# A nanobody against the helix and strand surface of PqqD

A glutamate stands out among the small and hydrophobic residues of a helix in coenzyme PQQ synthesis protein D (PqqD) from Sanguibacter keddieii. The starting nanobody covers this helix and a nearby strand with CDR3, while CDR2 reaches toward the flanking loops. All structures and effects described here come from computation and await experimental testing.

Target: MKYILSDSVAMTRTDYGYVILDTRKSKYFQVNAVAGEMLKLLASGRCVSDVAQSVADTYDIPGTRVLRDLEALISEALGACIIEQVSE

Starting nanobody: QVQLQESGGGLVQAGGSLRLSCAASGRTSDLRNVGWFRQAPGKEREFVAAVQLSSGSTYYADSVKGRFTISRDNAKNTVFLQMNSLKPEDTAVYYCAGSTSLLLSSEEEYYDYWGKGTQVTVSS

Structure prediction before any mutation:
């Protein structure tokens, strides 16, 4: 499964994480730094397991917790139209 | 389930200050975000401010930036809205809202739990 950032969405780093703006829908979201990094890595075309491993290593977080949070983030981000699923 | 209880509303003269509190109870371990919304007579309910409980990250409506401050006390499961330099147009019922979402949002649909509201009245 691959995901891309929706073409109307922009992500901007802040002191506390990321701001996500949907310029077409005029909707605003914030995520913390870990969640924002997960989204950026997903949008670069990496698979879920590779994103989870990279984040676990970078932030020294147990991999099972990262995978659980990543799966929740994917579900929420799809529902909010921040990311879209693409065919392989 | 999470229950939210607002307090601290009242009548204040323009230029004055009030501090609202939102106490959370129940299954608060799932609560990730708390926000404040307000509804003036004859108007739609609008976003005021929100905080992500884990990070302390905040977001404010343009109309209240610089005058209102949202803060948290996680040990007491309480979120505060400090309202300074109050104007008559700030008169509204203020609602505390809670979310379990990983996304901090200004949109009502992301908030699952709502308090009953507290009246704030700013006289000229």
């Amino acid at each position: 499964m691959k995901y891309i950032l929706s073409d109307s969405v922009a992500m901007t780093r802040t002191d506390y994480g990321y701001v996500i703006l949907d310029t077409r829908k005029s909707k605003y979201f914030q995520v913390n730094a870990v969640a924002g990094e997960m989204l950026k890595l997903l949008a670069s075309g990496r698979c879920v397991s590779d994103v989870a491993q990279s984040v676990a290593d970078t932030y020294d977080i147990p991999g099972t917790r990262v995978l659980r949070d990543l799966e929740a983030l994917i579900s929420e981000a799809l529902g909010a139209c921040i990311i879209e699923q693409v065919s392989e | 389930q999470v229950q939210l209880q607002e307090s601290g509303g009242g009548l204040v003269q323009a230029g004055g200050s009030l501090r609202l509190s939102c106490a959370a109870s129940g299954r608060t371990s799932d609560l990730r975000n708390v926000g404040w919304f307000r509804q003036a007579p004859g108007k739609e309910r609008e976003f005021v401010a929100a905080v992500q409980l884990s990070s302390g990250s905040t977001y404010y409506a343009d109309s209240v930036k610089g005058r209102f401050t949202i803060s948290r006390d996680n040990a007491k499961n309480t979120v505060f809205l400090q309202m300074n330099s109050l104007k008559p147009e700030d008169t509204a019922v203020y609602y505390c809202a809670g979310s379990t979402s990983l996304l901090l949002s200004s949109e009502e649909e992301y908030y699952d739990y709502w308090g009953k509201g507290t009246q704030v009245t700013v006289s000229s």

Numbering runs sequentially along each chain, without an antibody scheme. Replacements are always in the nanobody, and each variant is built on, and compared with, the best design so far, called the template.

## CDR3 at the helix

Glycine in place of Leu102 gives a predicted loss. The leucine rests on the target's Ala72, Leu73 and Glu76, and its backbone hydrogen-bonds to that glutamate. The variant has no reliable docking arrangement, probably because glycine leaves the patch uncovered and loosens the loop.

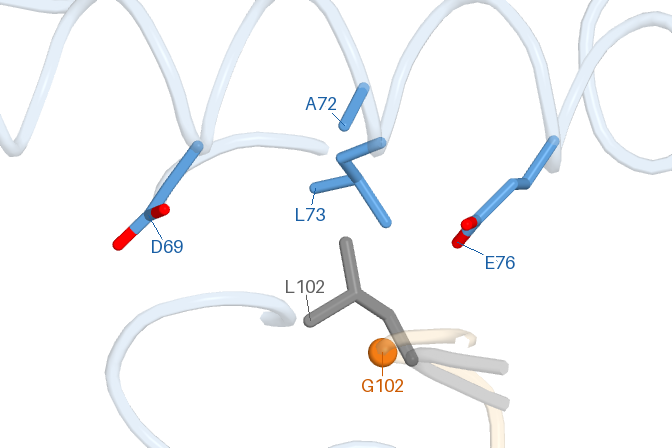
Glycine in place of Leu102 near the target's Ala72, Leu73 and Glu76, with the old side chain gray, the new orange and target residues blue. Throughout, dashed lines are the polar contacts of just the one model drawn; the discussion ignores those that don't recur across predictions.

With alanine in place of Ser101 and phenylalanine in place of Leu102, the nanobody is expected to be a much stronger binder, and becomes the template. Alanine gives up a hydrogen bond to the target's Glu76, but the backbone of the binder's Leu103 gains one. Phenylalanine keeps the leucine's contacts and extends to the target's Asp69. Broader coverage of the helix is a plausible cause, though the replacements are not separated.

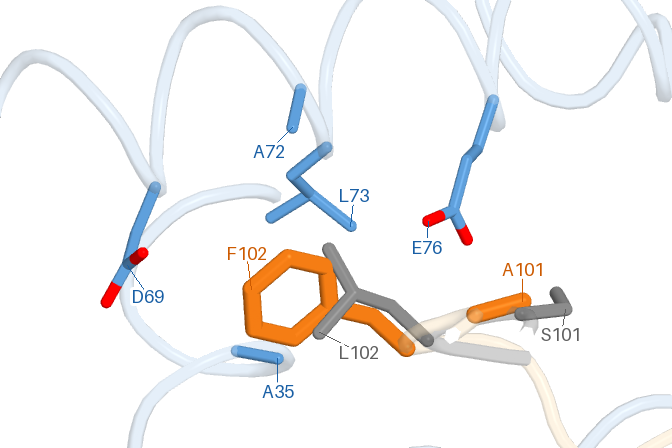
Alanine at 101 and phenylalanine at 102, with the target's Asp69, Leu73 and Glu76.

Leucine in place of Phe102, together with phenylalanine in place of Leu103, brings a large predicted loss. Leu103 lies against the target's Phe29, Glu76 and Ile82, between strand and helix. Moving the ring there leaves no dependable pose, perhaps because that space is too tight.

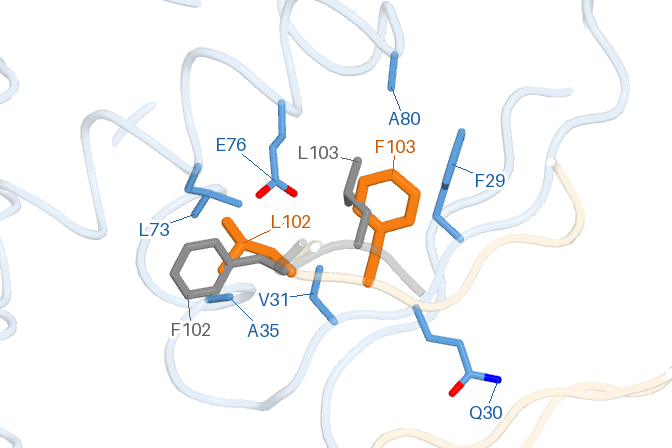
Leucine at 102 and phenylalanine at 103, overlaid on the template's pose near the target's Phe29, Leu73 and Glu76.

A variant with serine in place of Gln52, isoleucine in place of Ser55, valine in place of Ser57 and lysine in place of Leu103 is expected to be a far weaker binder. Its docking is uncertain. Lysine brings charge to a largely hydrophobic spot, but the side chains that hydrogen-bond to the target's Gln30 and Asn32 are also gone.

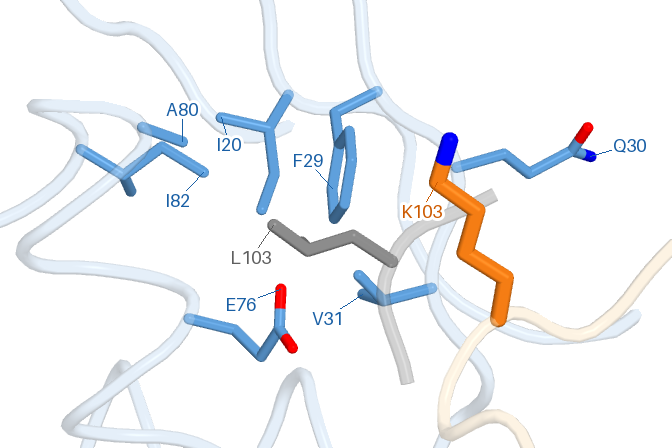
Lysine in place of Leu103, with the target's Phe29, Glu76 and Ile82.

## CDR2 and CDR3 along the strand

Glycine in place of Ser57 yields a predicted gain and is carried forward. Serine leans on the target's Tyr16 and hydrogen-bonds to Gln30, whereas glycine only grazes them. Contacts alone do not explain this; the loop may settle better without a side chain here.

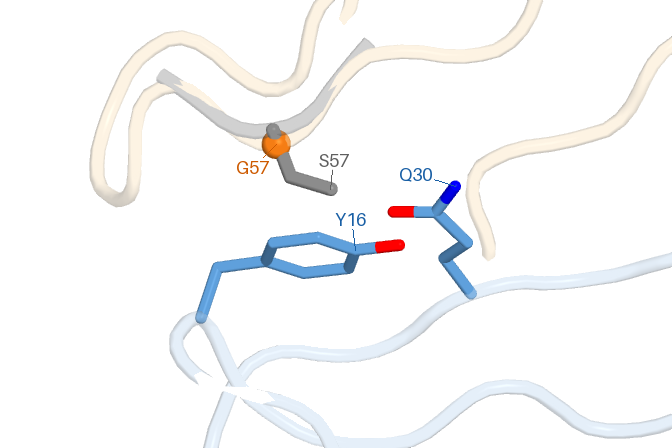
Glycine in place of Ser57, with the target's Tyr16 and Gln30.

Isoleucine in place of Gln52 is expected to make a stronger binder, and joins the template. Glutamine touches the target's Val31 and Asn32 and hydrogen-bonds to the latter's backbone. Isoleucine instead sits against Gln30 and Val31, suggesting that nonpolar packing on the strand is worth more than that bond.

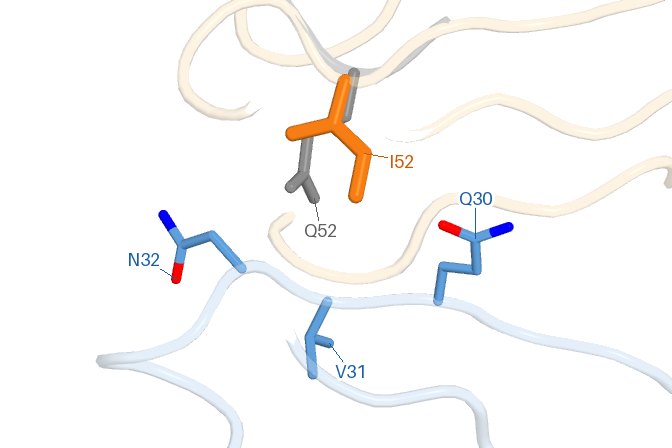
Isoleucine in place of Gln52, with the target's Gln30, Val31 and Asn32.

Pairing tyrosine in place of Arg32 with methionine in place of Leu104 produces a large predicted loss. The binder's Arg32 only brushes the target's Asp69, while Leu104 packs against the target's Gln30 and pairs with it backbone to backbone. No convincing pose remains. Methionine could in principle make the same backbone bond, so the cause is unclear.

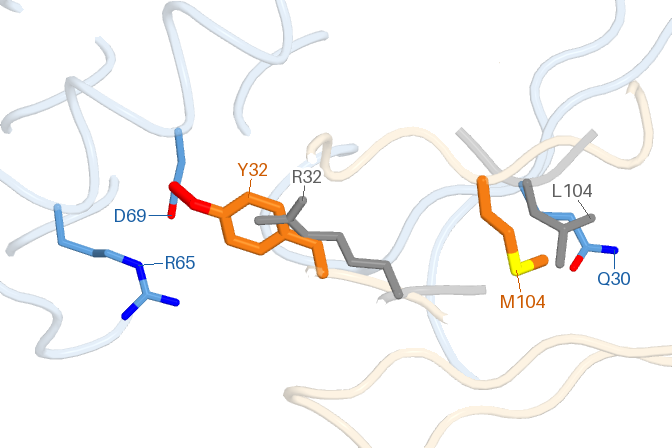
Tyrosine at 32 and methionine at 104, with the target's Gln30, Arg65 and Asp69.

Asparagine in place of Arg32, leucine in place of Ile52, serine in place of Ala101 and leucine in place of Phe102 add up to a predicted loss. Leu52 shifts from the target's Gln30 toward Asn32, and Asn32 of the binder makes no lasting contact. Serine bonds to the target's Glu76 as Leu103 lets go of its backbone bond. Leu102 no longer packs on the target's Asp69 or Glu76, so thinner helix coverage may contribute.

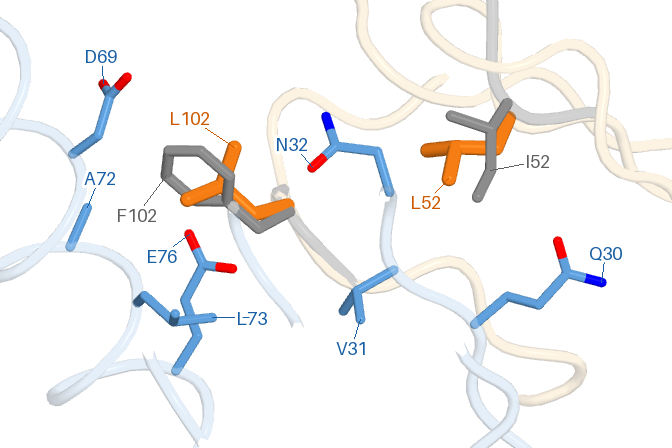
Leucines at 52 and 102, with the target's Val31, Asn32, Asp69 and Leu73.

With phenylalanine in place of Gly57, a much weaker binder is expected. The ring reaches the target's Thr14, Tyr16, Val19 and Gln30, well beyond glycine's light touch. However, the binder's Ser55 leaves Tyr16 and its Thr58 loses a backbone hydrogen bond to Gln30, as though the ring wedges CDR2 away.

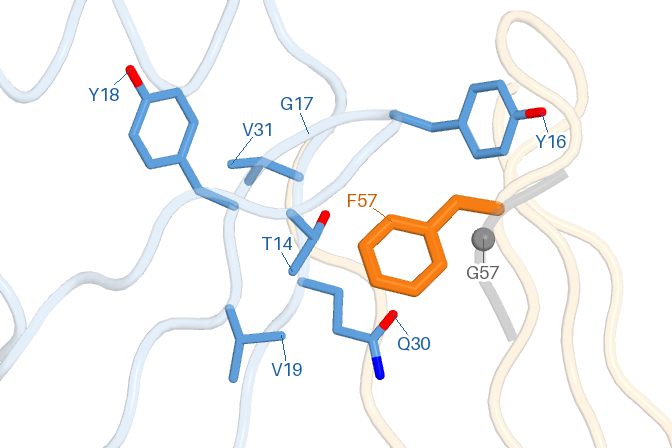
Phenylalanine in place of Gly57, with the target's Thr14, Tyr16, Val19 and Gln30.

## The aromatic residues of CDR3

Lysine in place of Phe102 and proline in place of Tyr110 together cause a large predicted loss. The replacements remove the rings covering the target's Leu73 and Phe29, and the nanobody cannot be placed reliably. Nearby acidic residues might seem to invite lysine, but any attraction appears insufficient in this combination.

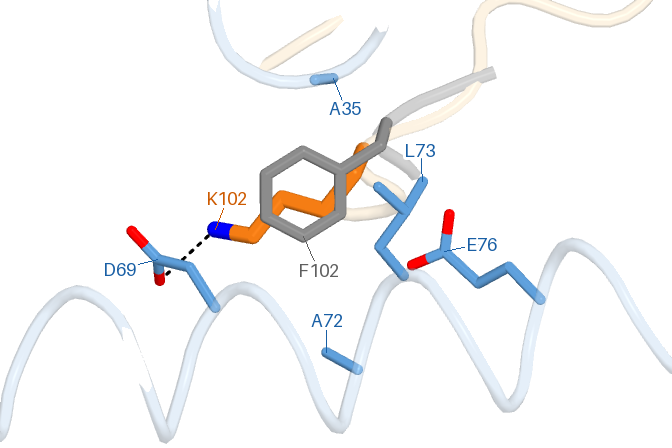
Lysine in place of Phe102, with the target's Asp69, Leu73 and Glu76.

## CDR2 beside the target's loops

Histidine in place of Ser54 is expected to give a far weaker binder. Serine hydrogen-bonds to the target's Asn32, while histidine finds no stable partner, probably being too large for the same geometry. New contacts from Phe102 and Tyr110 to the target's Ala72 and Ala80 do not compensate.

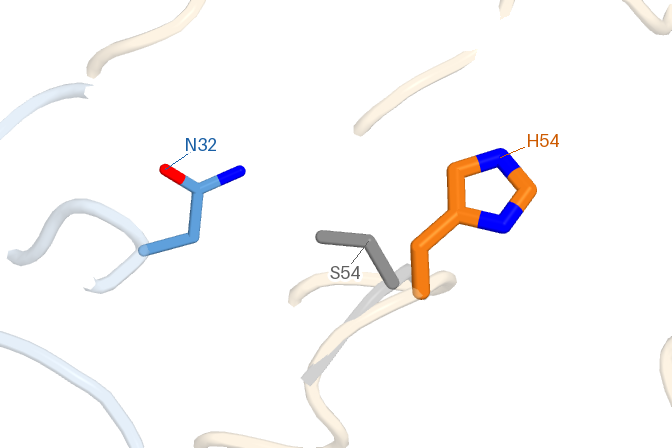
Histidine in place of Ser54, with the target's Asn32.

Combining isoleucine in place of Gly57 with serine in place of Ala101 leads to a large predicted loss. Isoleucine presses on the target's Tyr16, Gln30 and Asn32, while the binder's Ile52 and Ser55 lose their packing on Gln30 and Tyr16. Serine's bond to the target's Glu76 again comes at the expense of Leu103's.

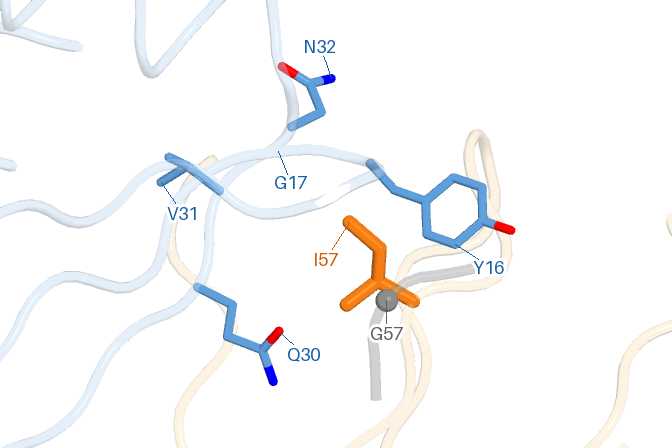
Isoleucine in place of Gly57, with the target's Tyr16, Gln30 and Asn32.

For threonine in place of Ile52, the predicted loss is large. Threonine is also branched, but shorter and more polar, and it fails to hold the target's Gln30 and Val31. The position seems to need reach as well as a nonpolar surface.

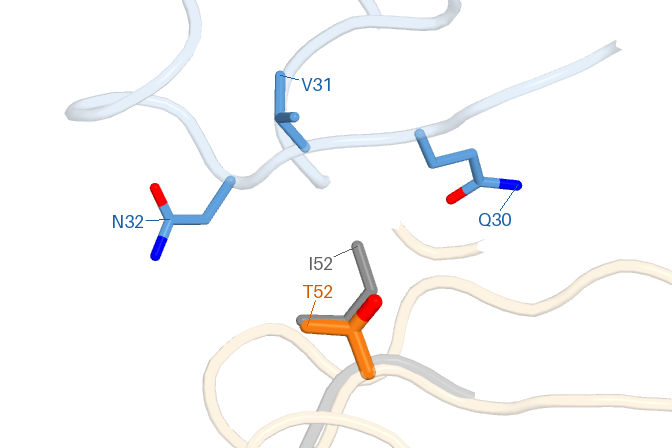
Threonine in place of Ile52, with the target's Gln30, Val31 and Asn32.

Arginine in place of Ser55, asparagine in place of Gly57, arginine in place of Leu103 and tyrosine in place of Leu104 are expected to make a much weaker binder. No pose is trustworthy. Every side chain grows, beside the target's Tyr16, Phe29 or Gln30, so crowding is plausible but cannot be assigned to one position.

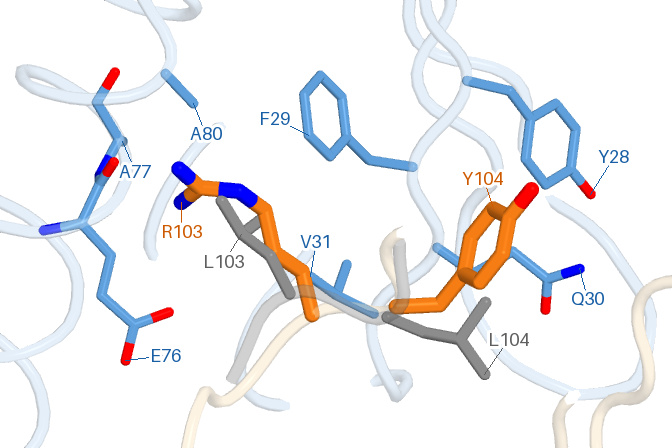
Arginine at 103 and tyrosine at 104, overlaid on the template's pose near the target's Phe29, Gln30 and Glu76.

On its own, isoleucine in place of Gly57 gives a large predicted loss. It gains packing on the target's Tyr16 and Asn32, but the binder's Ile52 loses Gln30, Ser54 loses its bond to Asn32, and Ser55 loses Tyr16. This replacement therefore suffices without serine at 101, apparently by displacing its neighbors.

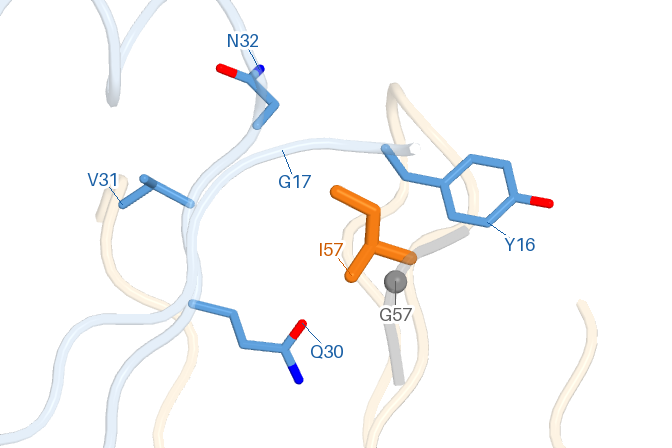
Isoleucine in place of Gly57, with the target's Tyr16, Val31 and Asn32.

## Polar contacts and the rim

With serine in place of Asp30, alanine in place of Val34, lysine in place of Thr100 and serine in place of Ala101, a stronger binder is expected, and this becomes the template. The CDR1 positions make no lasting target contact before or after, and lysine, like threonine, merely skims the target's Glu76. Ser101 bonds to that glutamate, Leu103's backbone bond disappears, and Phe102 picks up the target's Ala72. Added positive charge may suit the acidic helix, but no single replacement can be credited.

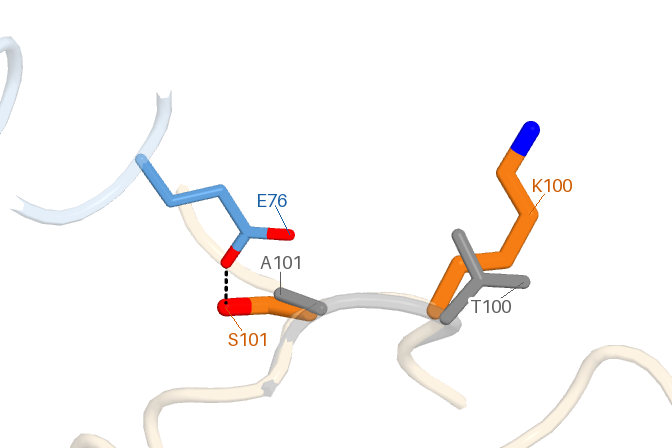
Lysine at 100 and serine at 101, with the target's Glu76.

Alanine in place of Ser54 results in a predicted loss. Removing the hydroxyl removes the hydrogen bond to the target's Asn32. Since alanine adds no bulk, the bond itself appears valuable.

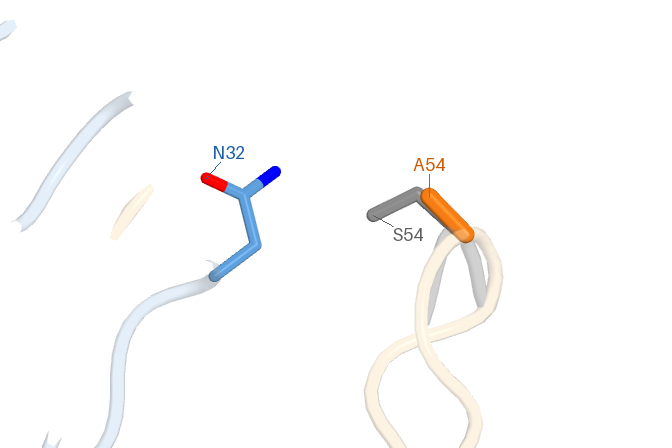
Alanine in place of Ser54, with the target's Asn32.

Glutamate in place of Arg32, alanine in place of Ser101, proline in place of Ser105 and aspartate in place of Glu107 are expected to yield a far weaker binder. The docking becomes uncertain. Proline may distort the loop over the target's Phe29, aspartate may shorten the reach needed for the salt bridge to its Lys27, and glutamate may repel its Asp69.

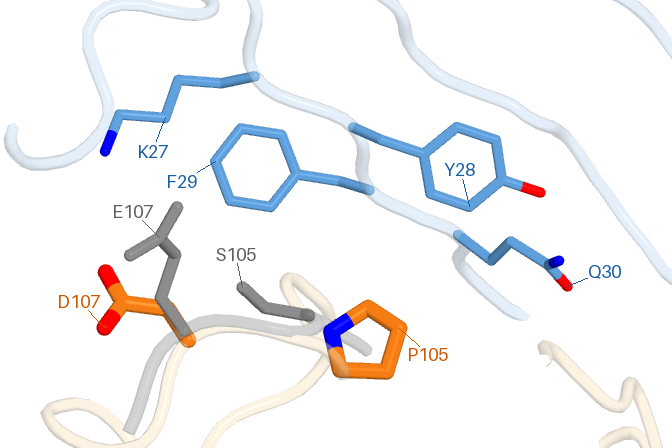
Proline at 105 and aspartate at 107, overlaid on the template's pose near the target's Lys27 and Phe29.

A large predicted loss follows from isoleucine in place of Gly57, alanine in place of Phe102, asparagine in place of Leu104 and asparagine in place of Ser105. No credible pose emerges. Isoleucine at 57 is already unfavorable alone, and the others alter side chains resting on the target's helix, Gln30 and Phe29.

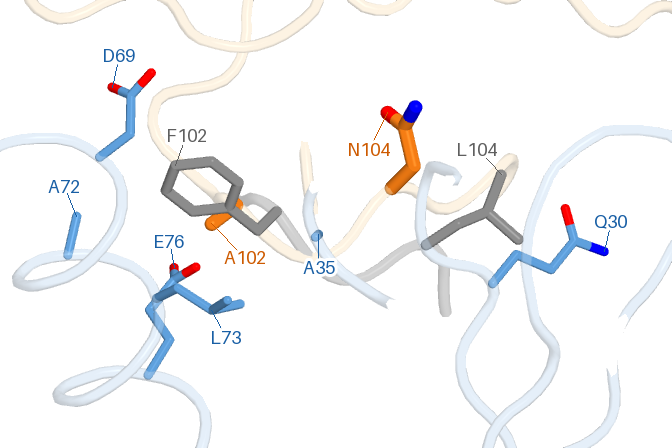
Alanine at 102 and asparagine at 104, with the target's Gln30, Leu73 and Glu76.

## The assembled interface

The best design carries Ser30, Ala34, Ile52, Gly57, Lys100 and Phe102, with the original Ser101 restored. It is expected to be a much stronger binder than the starting nanobody, and its interface is modelled with confidence.

Final nanobody: QVQLQESGGGLVQAGGSLRLSCAASGRTSSLRNAGWFRQAPGKEREFVAAVILSSGGTYYADSVKGRFTISRDNAKNTVFLQMNSLKPEDTAVYYCAGSKSFLLSSEEEYYDYWGKGTQVTVSS

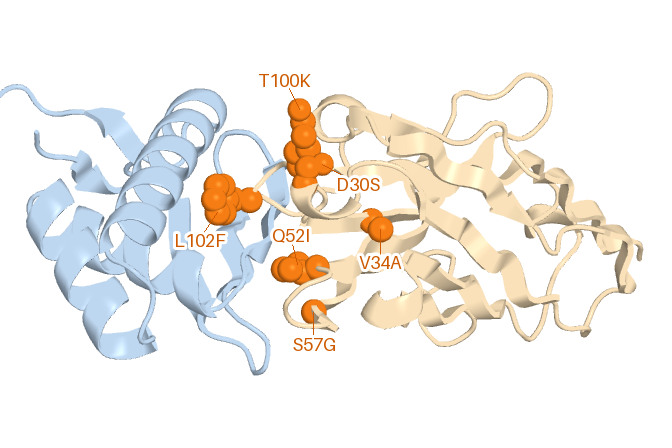
The final complex, with the target pale blue, the binder pale orange and side chains that differ from the start as orange spheres.

In CDR3, the predictions favor a large hydrophobic residue at 102, phenylalanine in the best design, over the target's Asp69, Ala72, Leu73 and Glu76. Glu76 also takes hydrogen bonds from the binder's backbone and Ser101, although both serine and alanine at 101 appear in improved variants. Leu103 bridges helix and strand, Leu104 pairs with the target's Gln30, Ser105 and Tyr110 cover its Phe29, and Glu107 meets its Lys27. These last five are worth keeping, though they were only replaced in combinations.

In CDR2, the predictions favor isoleucine at 52 against the strand, serine at 54 for its bond to the target's Asn32, and glycine at 57, leaving room for Ser55 and Thr58 to reach the target's Tyr16 and Gln30. They disfavor bulk at 57, a short polar residue at 52, loss of the hydroxyl at 54 and, less certainly, charge at 102 or 103.